The target is the hydrogenase maturation nickel metallochaperone HypA from a Rhodospirillaceae bacterium.

Target sequence: MHEVSLCESILKILEKKAQEDGFSQVVKVQLTVGEYSGACQESMAFCFPMVAKGTLAEGAELEFQSVEGTDLRVSKLEVG

Starting nanobody, numbered sequentially along the chain: EVQLQASGGGFVQPGGSLRLSCAASGYTSSILVIGWFRQAPGKEREFVSAIGSSSGSYTYYADSVKGRFTISRDNSKNTVYLQMNSLRAEDTATYYCAPLVSAGAFYRASSYKYWGQGTQVTVSS

Backbone model:
Amino acid sequence: MHEVSLCESILKILEKKAQEDGFSQVVKVQLTVGEYSGACQESMAFCFPMVAKGTLAEGAELEFQSVEGTDLRVSKLEVG
Amino acid sequence: EVQLQASGGGFVQPGGSLRLSCAASGYTSSILVIGWFRQAPGKEREFVSAIGSSSGSYTYYADSVKGRFTISRDNSKNTVYLQMNSLRAEDTATYYCAPLVSAGAFYRASSYKYWGQGTQVTVSS
């Protein structure tokens, strides 16, 4: 399922940011999701918590901001 | 506002079975996941099981109930079921179903904002 690969990519972004900015836990991730990006919010809601287990993003809330187009990016973080 | 109504609880002997129901009433909304939780006296709410609200392809179980409980969905009735088999005394609790309307961690009670009344399950020897 491509949502697993997408969730893994998001996690890599969070880990890189953690190294750069010096945080060790993510509380909330806001994703900007284009309607043509191919991402499904229901599948992401299941996949991300599972991929994130044992990582800095374990238990993090995943918030969606819908937009037009194909965009898919991390637009906001809350860290702990 | 959507409301989820849990029902089907009761008294049962160890080894017995019960099927709980979670029915949506009122207006439908962007529910992502329907989660089942339980709370025994003196304890915090504990995750039991979850199912995706639209497709039903995604299910998840807490380790303590895996193999004994089955979550399912009847799309024609807009109802989620929790089949509980091989019940034990430690399954005694008030059981709740709740809608996950934002993509929080579905296994954490803090991710759910709307809680209805629960249904009591009592397993007595």

All structures and outcomes described here are computed predictions, and none comes from an experiment.

## Candidate 1

The binder substitutions S55E in CDR2 and F106Y in CDR3 together score below the starting nanobody, which remains the parent sequence. One adds a negative charge and the other a ring hydroxyl. Neither design is placed reliably on the target, so contacts cannot explain the decline.

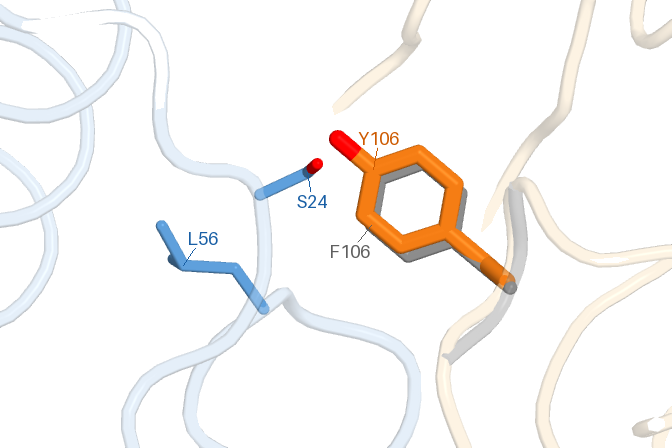
F106Y near target S24 and L56, with the earlier binder laid onto the new pose and the old side chain in gray, the new one in orange and target residues in blue. Here and below, any dashes link polar atoms that lie close in one sampled model; the discussion ignores those that don't recur across predictions.

## Candidate 2

With S55K in CDR2 and S102Y in CDR3, the binder scores about level with the parent sequence, and neither substitution is kept. Exchanging two small serines for a cation and an aromatic ring leaves the binding mode unresolved.

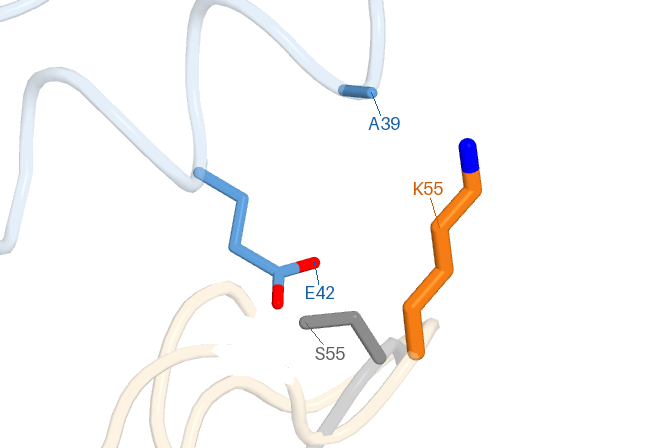
S55K beside target A39 and E42.

## Candidate 3

S55E alone is inferior by the score. The glutamate is thus sufficient for a decline and may account for that of candidate 1, although there is no dependable pose to show why.

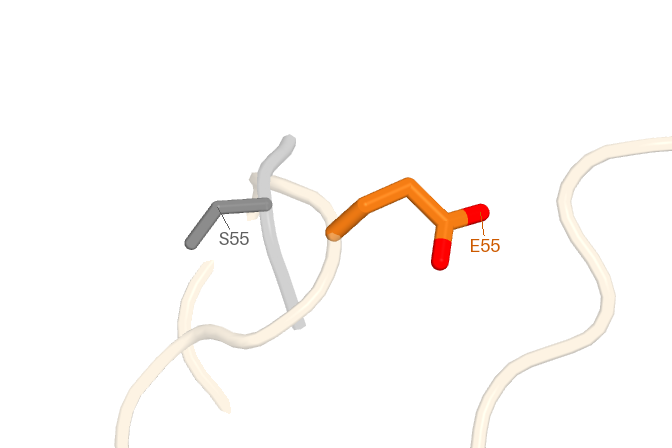
S55E, with the earlier binder laid onto the new pose and no target residue near enough to draw.

## Candidate 4

Y107F, in CDR3, is computed to be unfavorable. Only the tyrosine hydroxyl is removed, which suggests that this group is useful, but the placement of both designs is too uncertain to identify a partner for it.

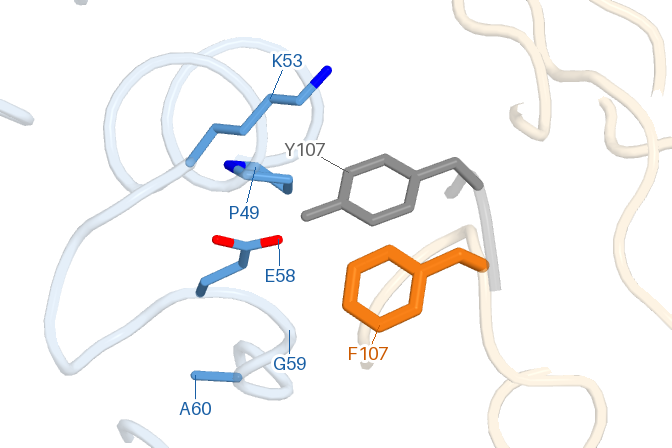
Y107F with target P49, K53, E58, G59 and A60.

## Candidate 5

The CDR3 pair S102R and F106W scores above the parent sequence and is carried forward. The binder now adopts a well-defined pose. Its R102 rests against target E61, while W106 packs against target F46, P49 and M50 and hydrogen-bonds to the backbone of target A45 and F46.

Tryptophan plausibly suits this helical patch because it combines a broad nonpolar face with a ring NH donor that phenylalanine lacks. Arginine, for its part, complements the charge of a glutamate. Neither substitution is tested alone, so the gain belongs to the pair.

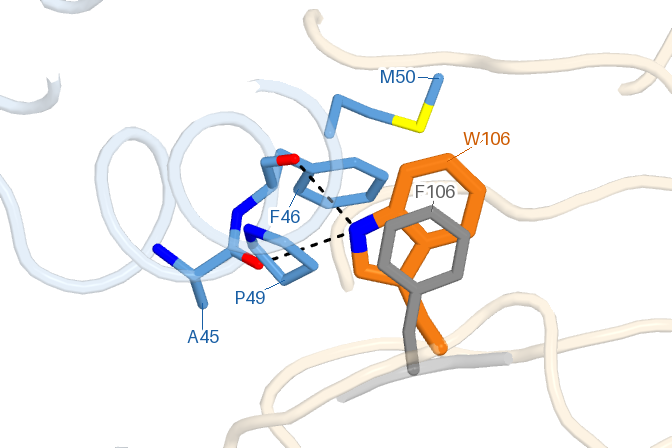
F106W with target A45, F46, P49 and M50.

## Candidate 6

Combining A50I in CDR2 with A105Y in CDR3 gives a design that scores far below the new parent sequence. Binder A50 had packed against target F46, and binder A105 had grazed target P49 and G59. With both alanines enlarged, no reliable pose remains. Crowding at either site is a possible cause.

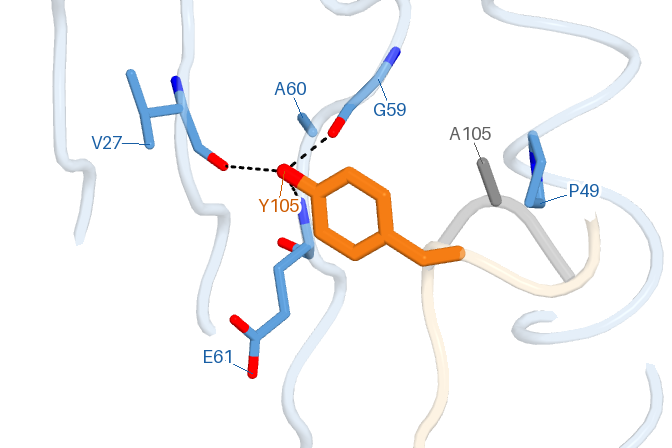
A105Y with target V27, P49, G59, A60 and E61.

## Candidate 7

V33Y in CDR1 and G104M in CDR3 are together computed to be strongly unfavorable. In the parent sequence, V33 lies against target F46, and G104 makes only glancing contact with target A45, P49, A60, E61 and L62. The candidate has no settled placement. Tyrosine may be too large for the valine's space, or methionine may suit its surroundings poorly; the effects cannot be separated.

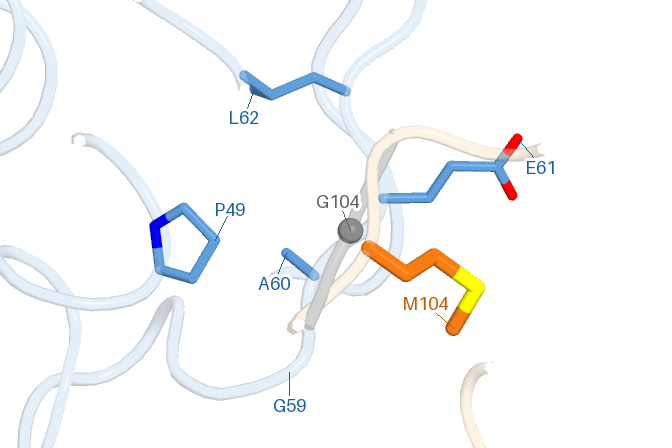
G104M with target P49, G59, A60, E61 and L62.

## Candidate 8

The binder carrying S55I and W106Q is far inferior by the score, and its pose becomes uncertain. Binder S55 had hydrogen-bonded to target E42 through both backbone and side chain, and isoleucine has no hydroxyl to continue the latter bond. Glutamine can donate hydrogen bonds but lacks the ring that W106 laid over target F46, P49 and M50. Either loss could contribute.

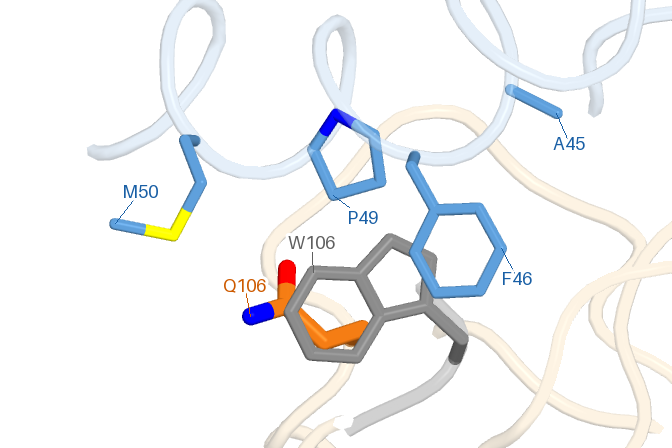
W106Q with target A45, F46, P49 and M50.

## Candidate 9

L32N, a single substitution in CDR1, scores far below the parent sequence. Binder L32 had only brushed target E42, so its contacts do not explain why the defined pose disappears. The leucine may help organize the binder's own loops in a way that a polar asparagine cannot.

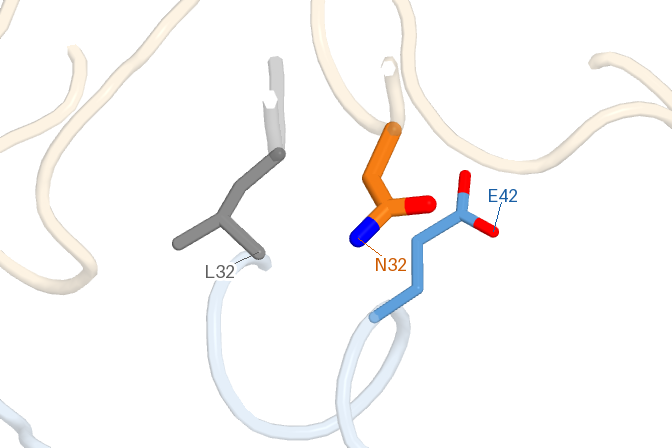
L32N beside target E42.

## Candidate 10

R102K is computed to be about neutral, and arginine is retained. Where binder R102 packed against target E61, lysine makes only marginal contact. A positive charge near the glutamate may be enough, or this contact may contribute little.

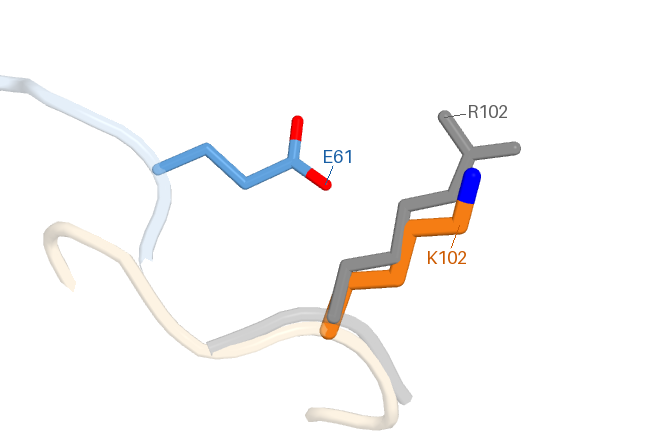
R102K beside target E61.

## Candidate 11

Y107I is computed to be highly unfavorable. In the parent sequence, the tyrosine lies across target P49, M50 and K53; with isoleucine, the binder cannot be placed with confidence. Nonpolar character alone appears insufficient, perhaps because a short, branched side chain cannot cover the same surface as a flat ring.

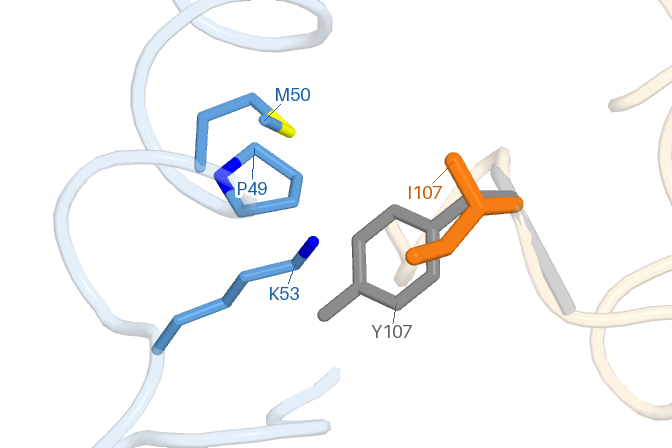
Y107I with target P49, M50 and K53, the variant laid onto the earlier design's pose.

## Candidate 12

Together, L32N and the CDR2 substitution S53R score far below the parent sequence. Both original residues had touched target E42 only lightly, and the candidate has no trustworthy pose. Arginine might be expected to pair with that glutamate, but it does not rescue the design. Because L32N already causes a large decline alone, the effect of S53R is unknown.

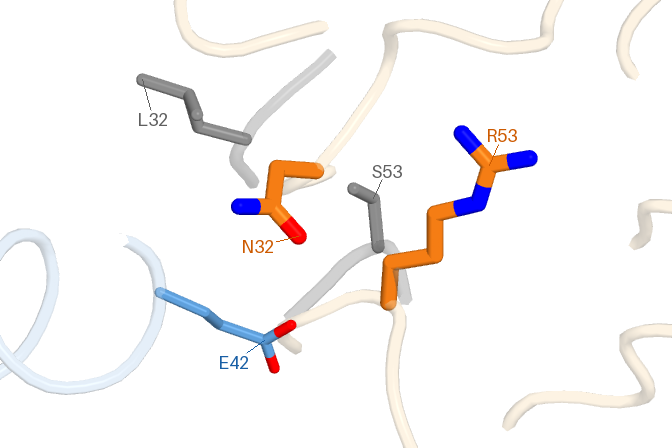
L32N and S53R near target E42, the variant laid onto the earlier design's pose.

## Candidate 13

Y107N leaves the binder greatly inferior by the score. The packing of Y107 against target P49, M50 and K53 again gives way to an undefined pose. The isoleucine and asparagine results suggest a need for the ring, while the decline with phenylalanine, seen in the starting background, hints that the hydroxyl matters too.

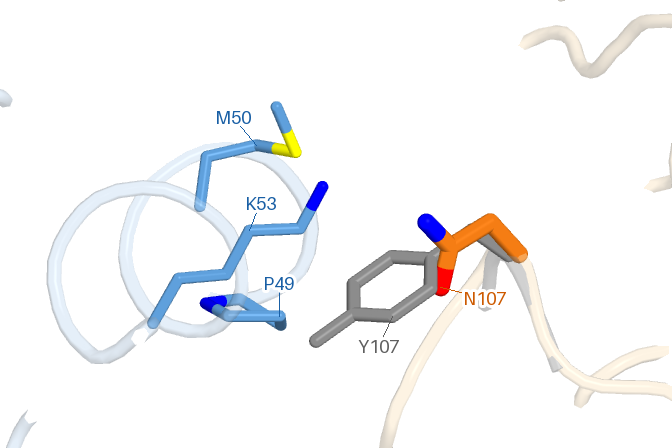
Y107N with target P49, M50 and K53, the variant superimposed on the earlier design's pose.

## Candidate 14

G104R, in CDR3, scores far above the parent sequence and is carried forward. The glycine had only skimmed target A45, P49, A60, E61 and L62, whereas arginine packs against target E61 and forms a salt bridge with it. A long, positive side chain probably succeeds by reaching a carboxylate that glycine could not engage.

The gain comes despite losses elsewhere. Binder S55 gives up its hydrogen bonds to target E42, and binder W106 its bond to the backbone of target A45, so these appear dispensable in this background.

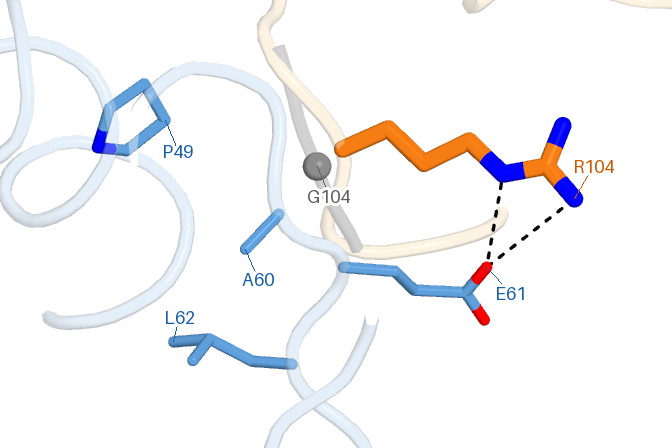
G104R with target P49, A60, E61 and L62.

## Candidate 15

The CDR2 substitutions A50W and S54A are computed to be very unfavorable relative to the updated parent sequence. There, A50 lightly touches target F46, and S54 hydrogen-bonds to target E42 through backbone and side chain. No dependable pose survives the changes. Tryptophan may crowd the target's ring, and alanine removes a bonding hydroxyl. Both candidates that enlarge binder position 50 fall sharply, but each carries a second substitution.

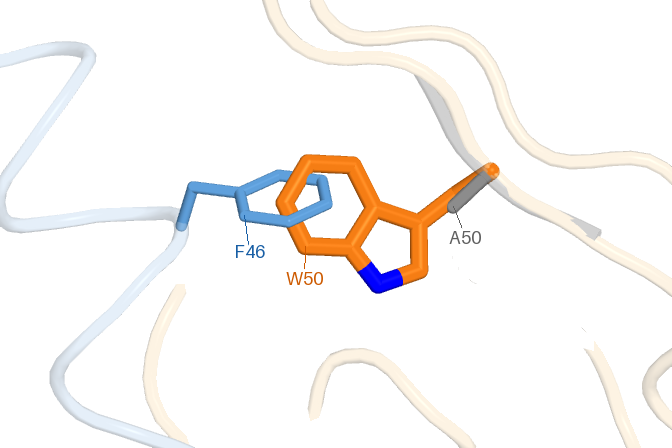
A50W beside target F46, the variant laid onto the earlier design's pose.

## Candidate 16

With G52E in CDR2 and R108Y in CDR3, the design is superior by the score and becomes the parent sequence. Binder G52 had scarcely reached target F46, whereas E52 packs against target E42, S43 and F46. At binder position 108, a salt bridge to target E58 is reduced to a slight contact. Elsewhere, binder A50 and framework Y60 gain packing against target F46, and binder S54 trades its hydrogen bonds to target E42 for packing.

Fuller enclosure of target F46 may outweigh both the lost polar interactions and the approach of two glutamates. Neither substitution can be credited separately.

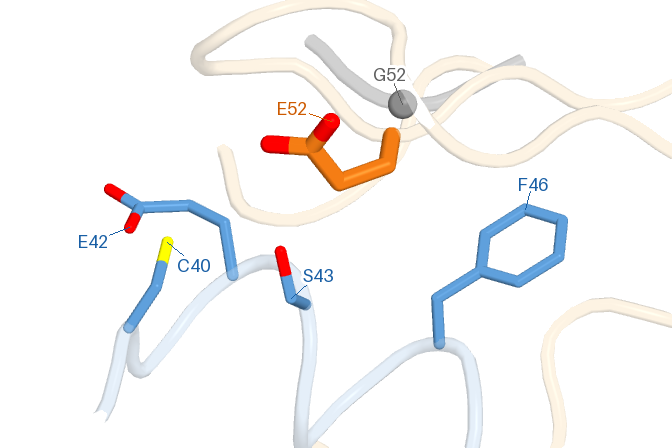
G52E with target C40, E42, S43 and F46.

## Candidate 17

S54F scores about the same as the parent sequence and is not adopted. Binder S54 packed against target E42, and phenylalanine keeps that contact while also reaching target C40. The position seems to have room for a ring, but the extra contact brings no evident benefit.

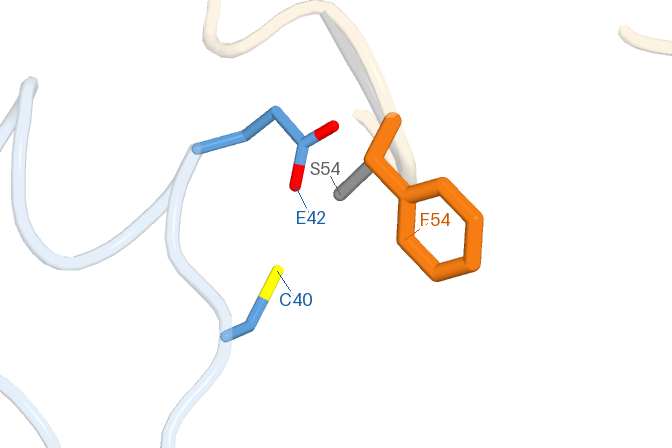
S54F with target C40 and E42.

## Final design

The best design overall is candidate 16, which scores far above the starting nanobody and carries G52E, S102R, G104R, F106W and R108Y. Its interface is predicted with confidence.

Final sequence: EVQLQASGGGFVQPGGSLRLSCAASGYTSSILVIGWFRQAPGKEREFVSAIESSSGSYTYYADSVKGRFTISRDNSKNTVYLQMNSLRAEDTATYYCAPLVRARAWYYASSYKYWGQGTQVTVSS

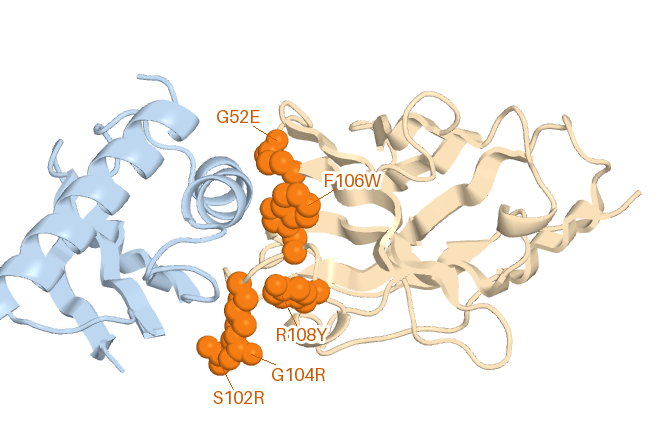
The whole final complex, with the target in pale blue, the binder in pale orange and side chains that differ from the start as orange spheres.

## What the predictions favor

The predictions favor long, positive side chains facing target E61. Binder R102 and R104 both form salt bridges with it in the final model. G104R is the only gain traced to a single substitution, while lysine served about as well as arginine at position 102 before R104 was present. Between them, binder A103 packs against target A45 and L62 and makes a backbone-to-backbone hydrogen bond with the latter.

The helical patch of target F46, P49 and M50 is best matched by aromatic residues that can also donate a hydrogen bond. Binder W106 covers target F46 and M50 and bonds to the F46 backbone. Binder Y107 covers target P49, M50 and K53 and bonds to the P49 backbone. Binder V33, A50, E52, Y58 and Y60 complete the enclosure of target F46, with Y58 also hydrogen-bonding to target E3. Around target E42, packing by binder L32, E52 and S54 appears sufficient without the earlier hydrogen bonds, and position 54 accepts serine or phenylalanine.

In the binder, the predictions argue most directly against replacing Y107, against asparagine at position 32 and, in the starting background, against glutamate at position 55. Bulkier residues at positions 33, 50 and 105 and loss of the ring at 106 are also best avoided, although that evidence comes only from paired substitutions.